User: The target is a DinB family protein from Bacillaceae: MGELLEHIAIICEADWRIANEATQEEMETFYANVSYKTIKSIENGLMTNFHSLKNNYMKLSDTELLSRTTSYWGVTYTRYEWLLEILAHVYHHRGQLHAMLVHCYNQDPKILMFE

The starting nanobody, numbered sequentially along its chain, is: QVQLVESGGGLVQAGGSLRLSCAVSGRTSYLDFTGWFRQAPGKEREFVAGIDLLLGNTYVADSAKGRFTISRDNAKNSVYLQMDSLKPEDTALYYCAAVSGFFPSSYEHPRMYMYWGQGTQVTVSS

Predicted starting complex, target first:
């Protein structure tokens, strides 16, 4: 649970870096150094990273949004297409979190009933 | 941070079956996707099958559809590749791979994957 929540908190920043041509080595360093130690820090990280992603995209001109960048594994998309991939990634993990909460509630409702 | 250890390879006659295992350990909370790749001598690594680590969606390469099945056991942190109706062209070194930054359109790209096992040999004789 906490490990999945921590991962969701970093997605917007990690995927933004990939879409802006971070190398594999840079991404390995990013993942090695990121850590959220409490539920509060996970919540703050999620909000901060989501707002940062939004602000970064709001600053792009239409020309920049249609310009192309290449991931460290060699896939090239426009910055707009990268945004769609990032949103798909976030929704994938949103579904994972929902399934985990439903599973915990349905199998042990006393744990989740009063939270 | 993440270690992958494959097992289950071997020599088998055409039409036979093998089950490959990939034991995953370390900092696994960031992993989105685990997949199997294979590499025949003189060829590039190619995607075989992959699985989403929570929702269980599976992806199987066209060359393996109907013959190979990927599954997972979250309690053992293991991913399995069941290979049935094996053909000589399935002969290869089979690698388990994992990634945190899974993009749904890119699961077949070996360079997307950050963590790799050392491989297990599968040899299919005629």
């Amino acid at each position: 649970m906490g490990e999945l929540l921590e991962h969701i908190a970093i997605i917007c920043e990690a995927d933004w870096r990939i879409a802006n041509e971070a190398t594999q080595e840079e991404m390995e360093t990013f993942y090695a150094n990121v850590s959220y130690k409490t539920i509060k820090s996970i919540e703050n990280g999620l909000m901060t990273n989501f707002h940062s992603l939004k602000n970064n995209y709001m600053k792009l001109s239409d020309t920049e949004l249609l310009s192309r960048t290449t991931s460290y594994w060699g896939v090239t998309y426009t910055r707009y297409e990268w945004l769609l991939e990032i949103l798909a990634h976030v929704y994938h993990h949103r579904g994972q979190l929902h399934a985990m909460l439903v599973h915990c509630y349905n199998q042990d409702p006393k744990i989740l009933m009063f939270e | 941070q993440v270690q992958l250890v494959e097992s289950g390879g071997g020599l088998v006659q055409a039409g036979g079956s093998l089950r490959l295992s990939c034991a995953v350990s370390g900092r696994t909370s960031y992993l989105d996707f685990t997949g199997w790749f294979r590499q025949a001598p003189g060829k590039e690594r190619e995607f075989v099958a992959g699985i989403d680590l929570l929702l269980g969606n599976t992806y199987v390469a066209d060359s393996a559809k109907g013959r190979f099945t990927i599954s997972r056991d979250n309690a053992k942190n293991s991913v399995y590749l069941q290979m049935d109706s094996l053909k000589p062209e399935d002969t290869a070194l089979y690698y388990c791979a994992a990634v945190s930054g899974f993009f749904p359109s890119s699961y077949e790209h070996p360079r997307m994957y950050m963590y790799w096992g050392q491989g297990t040999q599968v040899t299919v004789s005629s």

Expert: Every structure and outcome here reflects a computed prediction of the interface rather than a laboratory measurement.

User: What does M114L in CDR3 do?

Expert: It is expected to bind about as well as the starting design, which remains the parent. Leu114 rests against the target's Gln24, Tyr31 and Tyr72, but the parent has no reliably modelled placement for comparison.

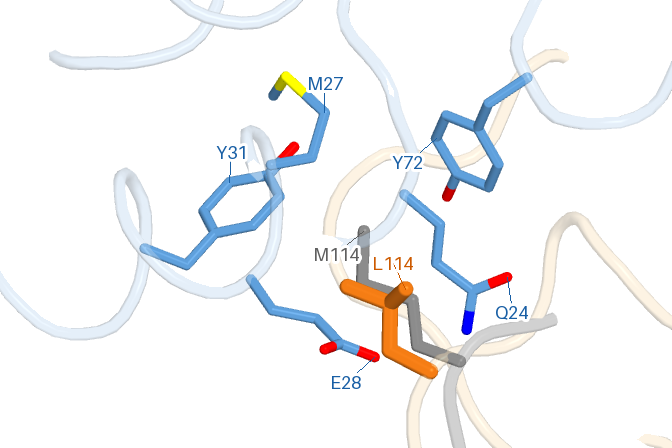
M114L near target Gln24, Tyr31 and Tyr72, with the old side chain gray, the new one orange and target residues blue. Here and below, any dashes link polar atoms that lie close in one sampled model; only those that persist from model to model count as bonds in the text.

User: What about S29R with M112L?

Expert: This pair is expected to give a stronger binder and becomes the parent. The nanobody now has a defined placement: Arg29 in CDR1 forms a salt bridge with target Glu6, while Leu112 lies against target Trp73 and hydrogen-bonds through its backbone to Tyr72. Either replacement could be responsible.

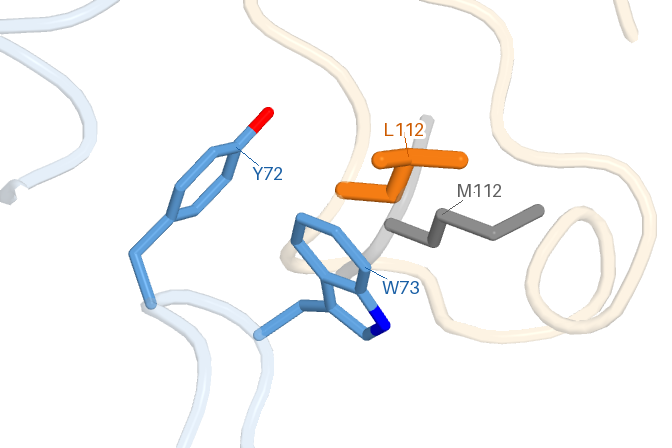
M112L beside target Tyr72 and Trp73.

User: And F102K with M114Y?

Expert: A much weaker binder is expected. In the parent, Phe102's backbone bonds to target His89, and Met114 nestles among target Gln24, Met27, Glu28 and Tyr31. The variant cannot be placed reliably, so whether added charge or bulk is responsible stays open.

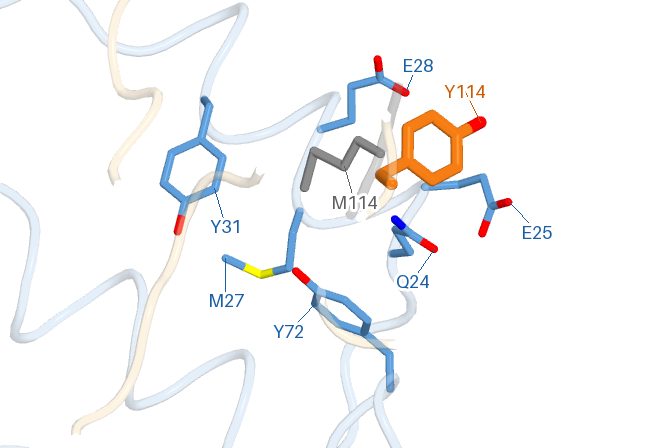
M114Y among target Gln24, Met27, Glu28 and Tyr31.

User: How do G101S and F102V fare together?

Expert: The variant is expected to be a stronger binder, and both replacements carry forward. Gly101 only grazes target Tyr31, whereas Ser101 hydrogen-bonds to target His89. Val102 keeps the backbone bond to that histidine. The binder's Phe103 gains packing against target Ile86 and His89, though its Ser106 loses a bond to Trp73. Together the replacements may seat CDR3 more snugly.

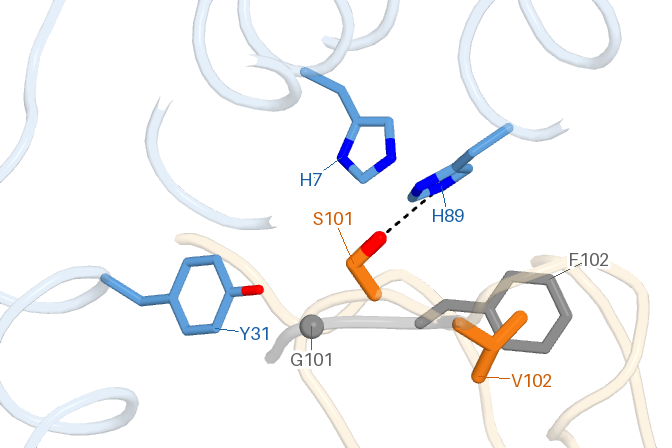
G101S and F102V near target His7, Tyr31 and His89.

User: What happens with L55M and F103R?

Expert: They are expected to make a weaker binder. Met55 keeps leucine's contact with target Gln96 and adds Met100. Phe103 fills a pocket formed by target Asp15, Ile18, Trp73, Trp82, Glu85, Ile86 and His89. Arginine makes a salt bridge with Asp15 but retains packing only against Trp82 and His89. The charge pair plausibly fails to repay the lost hydrophobic contact, although this trial does not separate the replacements.

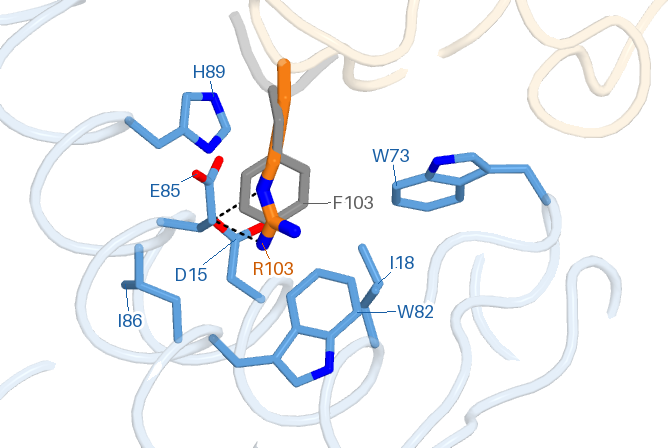
F103R among target Asp15, Ile18, Trp82 and His89.

User: What about Y30L with F103V?

Expert: A weaker binder is expected here too. Tyr30 lies against target Glu6 and Ile10, while Leu30 merely brushes Tyr31. Val103 reaches only Trp73 in the target's pocket. Both smaller side chains give up packing, and either loss could matter.

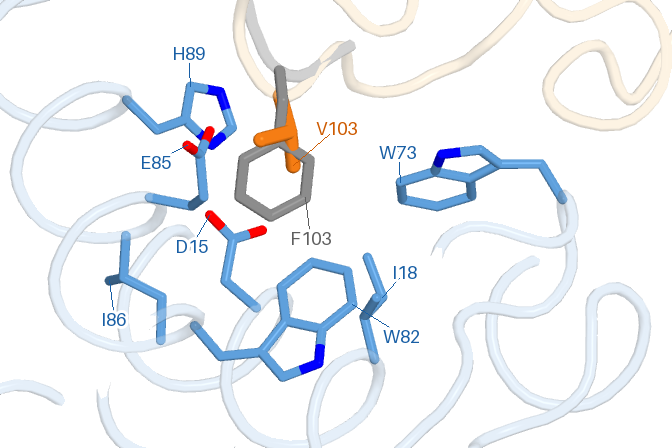
F103V among target Ile18, Trp73, Trp82 and Ile86.

User: What does L54F in CDR2 do?

Expert: It is expected to yield a stronger binder, which becomes the parent. Phe54 keeps leucine's contacts with target Glu3, Leu4 and His7 and also reaches His93, suggesting that the broader ring covers this patch better. Elsewhere, the binder's Arg29 regains its salt bridge with target Glu6, and its Arg111 bonds to the backbone of target Trp73.

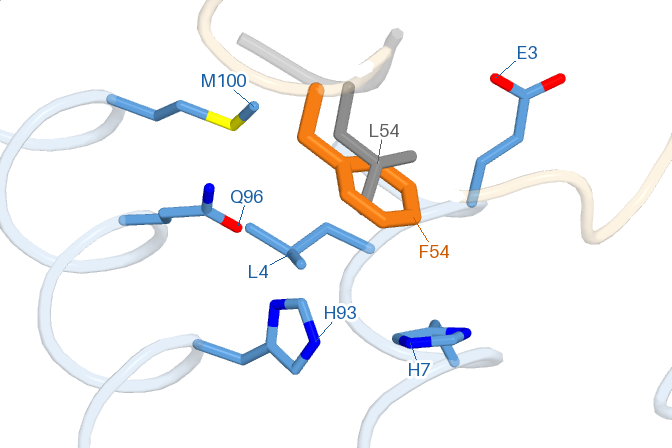
L54F beside target Glu3, Leu4, His7 and His93.

User: And R29Y with R111W?

Expert: This variant is expected to be a much weaker binder. It removes both arginines, one paired with target Glu6 and the other lying along target Trp73, and no dependable placement emerges. Aromatic rings cannot supply a salt bridge, but the two effects cannot be separated.

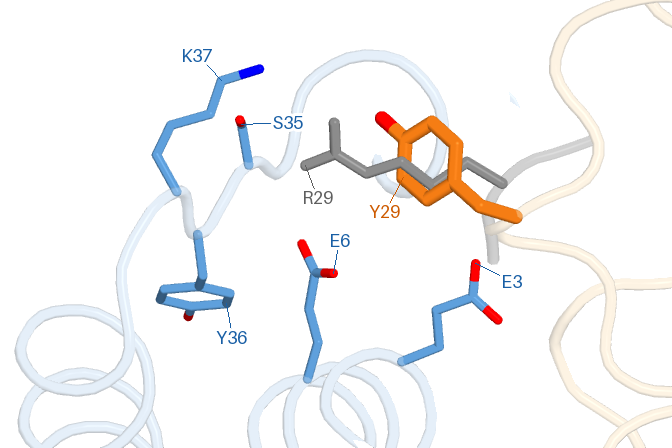
R29Y, with the variant laid onto the parent's pose, near target Glu3, Glu6 and Lys37.

User: How about S101D with L112S?

Expert: The expectation is a far weaker binder. Asp101 still bonds to target His89, as serine does, and adds a bond to Tyr31, but it brings a negative charge close to target Asp15. Ser112 still touches target Trp73 but lacks leucine's backbone bond to Tyr72. Repulsion and that lost bond may both contribute.

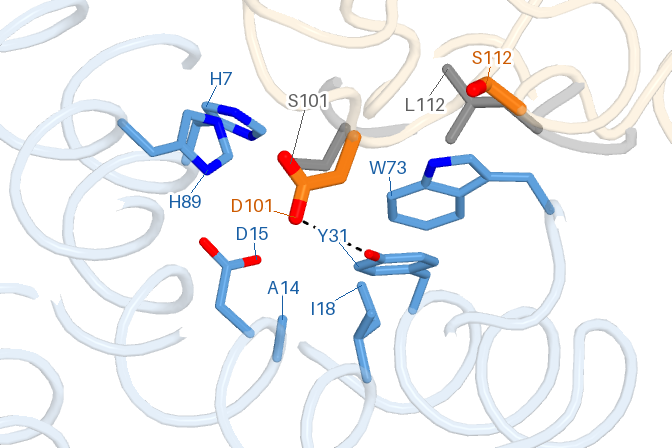
S101D and L112S with target Asp15, Tyr31, Trp73 and His89.

User: What comes of S106F with Y113I?

Expert: They are expected to produce a much weaker binder. Ser106 sits against target Trp73, and Tyr113's backbone bonds to target Gln24. In the variant the nanobody shifts, leaving Phe106 and Ile113 just skimming target Glu85 and Trp73, respectively. A ring may be too large at 106, though that replacement is not tested alone.

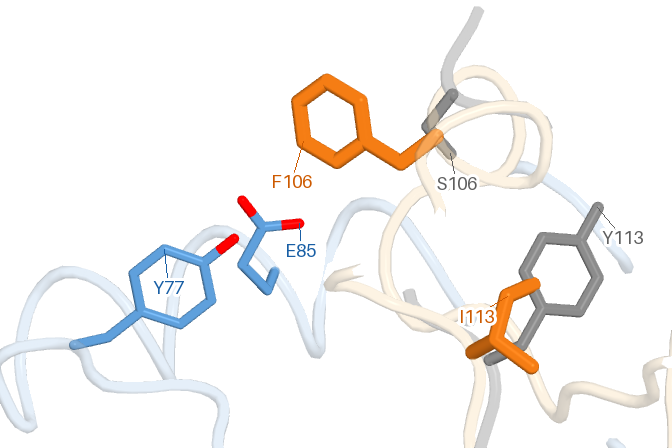
S106F and Y113I, with the parent laid onto the new pose, near target Tyr77 and Glu85.

User: What about Y30G with S100Y?

Expert: A stronger binder is expected, and it becomes the parent. Gly30 gives up tyrosine's contacts with target Glu6, Ile10 and Val34, while Tyr100 lies against target Tyr31, as serine does. These local changes do not readily explain the gain. The loops may settle differently, since the binder's Asp32 and Asn57 gain hydrogen bonds to target His7 and Gln96, respectively, while its Arg111 loses the bond to Trp73.

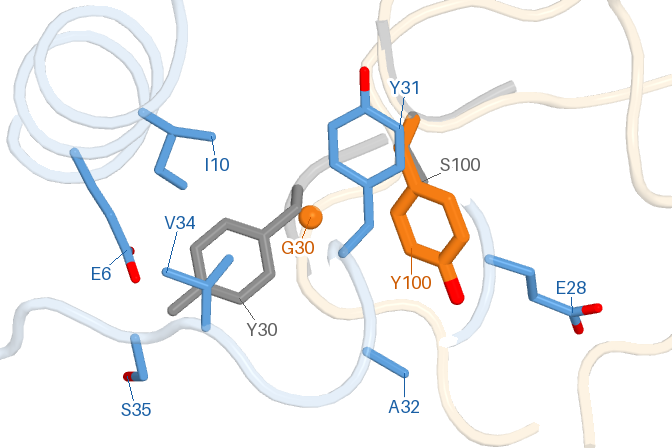
Y30G and S100Y near target Glu6, Ile10, Tyr31 and Val34.

User: What does D52N do?

Expert: It is expected to make a weaker binder. Both side chains hydrogen-bond to target Gln96, although the bond between binder Asp32 and target His7 disappears. The negative charge may help at 52, but the contacts do not show how.

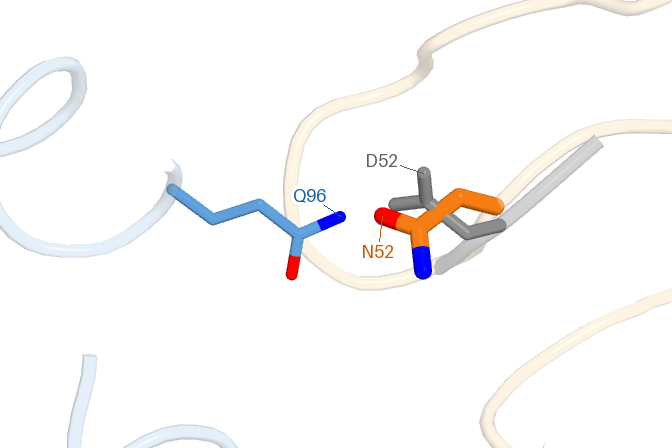
D52N beside target Gln96.

User: And F54L with S106A?

Expert: This pair is expected to give a weaker binder. Leu54 keeps target Glu3 and Leu4 but loses His7, His93 and Gln96, while Ala106 preserves serine's contact with target Trp73. That agrees with the earlier L54F trial in favoring the ring, though alanine may also contribute.

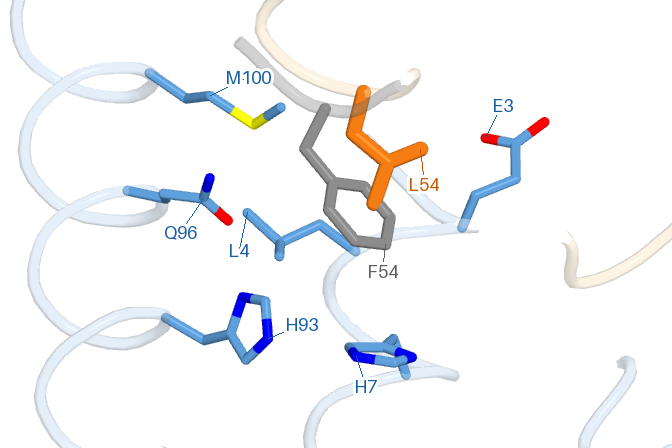
F54L near target Leu4, His7, His93 and Gln96.

User: How do P104F and R111N fare?

Expert: The result is expected to be a weaker binder. Pro104 fits against target His89 and His92, whereas Phe104 makes only glancing contact with Glu85. Asn111 retains arginine's backbone bond to target Gln24 and its contact with Trp73. Losing proline's fit and rigidity is a plausible cause, but it is not isolated.

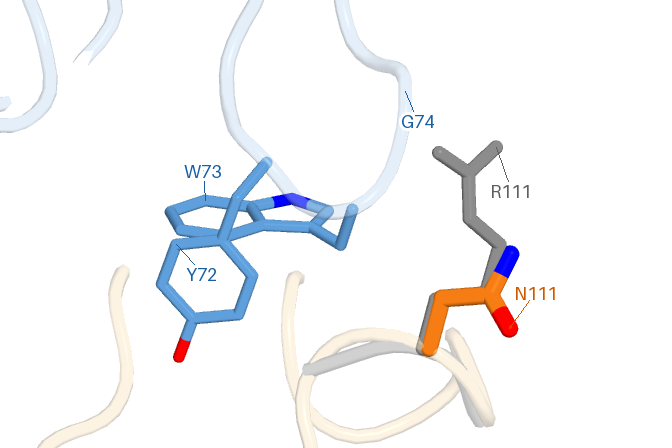
R111N beside target Tyr72, Trp73 and Gly74.

User: What about Y100T with F103Y?

Expert: A weaker binder is expected. Thr100 keeps the contact with target Tyr31. Tyr103 gains a hydrogen bond to target Asp15 but loses phenylalanine's packing against Ile18 and Ile86. As with arginine, engaging the aspartate may cost hydrophobic contact, although Thr100 could share responsibility.

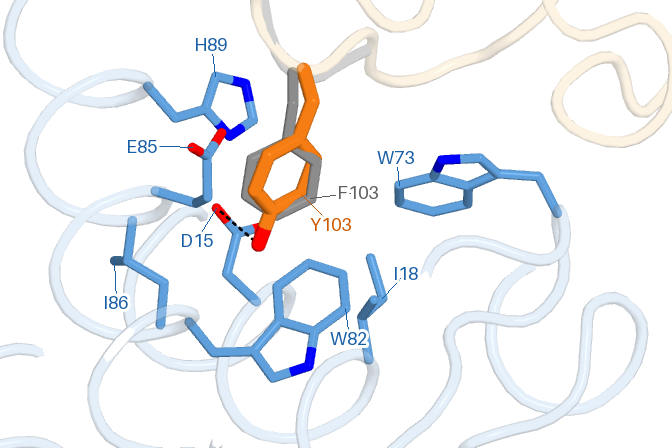
F103Y among target Asp15, Ile18, Trp82 and Ile86.

User: What does Y113W do?

Expert: It is expected to bind about equally well, so the parent stays. Either residue bonds to target Gln24 through its backbone, which may explain the tolerance. The bond from binder Asp32 to target His7 disappears here too, suggesting that it is dispensable.

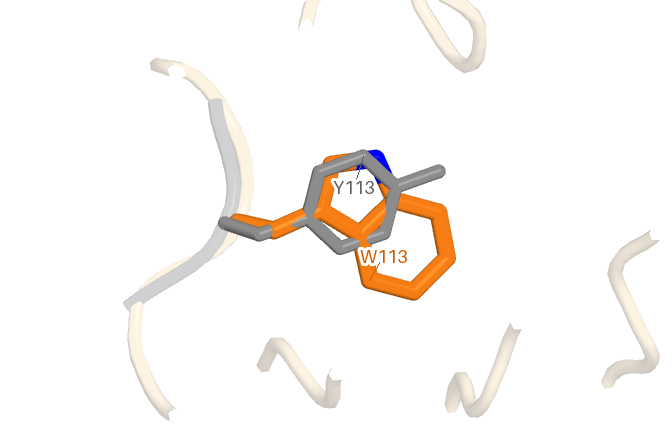
Y113W, with no target residue close enough to be drawn.

User: Which design is best overall?

Expert: The one carrying S29R, Y30G, L54F, S100Y, G101S, F102V and M112L. It has a confidently modelled interface and is expected to be a much stronger binder than the starting design.

Its sequence is: QVQLVESGGGLVQAGGSLRLSCAVSGRTRGLDFTGWFRQAPGKEREFVAGIDLFLGNTYVADSAKGRFTISRDNAKNSVYLQMDSLKPEDTALYYCAAVYSVFPSSYEHPRLYMYWGQGTQVTVSS

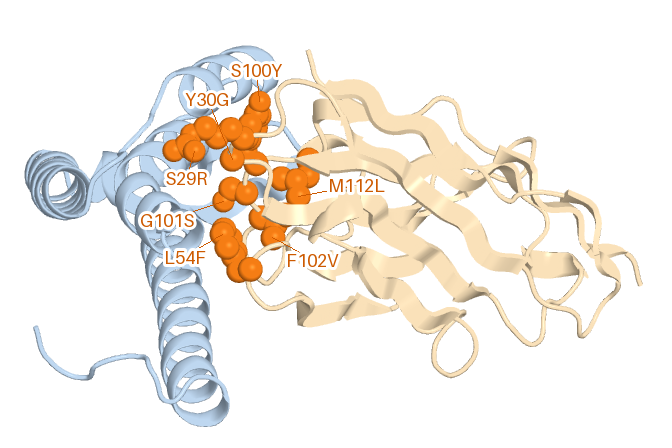
The final complex, with the target pale blue, the binder pale orange and side chains that differ from the start as orange spheres.

User: What does this target want from a binder?

Expert: The predictions favor an interface centered on CDR3, with Phe103 in the largely hydrophobic pocket around target Ile18, Trp73, Trp82 and Ile86. Beside it, a small, neutral Ser101, the backbone of Val102 and the ring of Pro104 all engage target His89. The binder's Ser106, Arg111 and Leu112 gather around target Trp73, while its Tyr100 and Met114 cover target Tyr31.

In the other loops, they favor an aromatic Phe54 against target His7 and His93, and aspartate over asparagine at 52, facing target Gln96. Single replacements support both preferences. A positive Arg29 near target Glu6 also appears useful, while binder position 30 needs no large side chain.

They disfavor a smaller or more polar residue at binder position 103, a negative charge at 101, bulky rings at 104 or 106, and exchanging the arginines at 29 and 111 for aromatics. Those cautions come from paired replacements, so each remains an inference.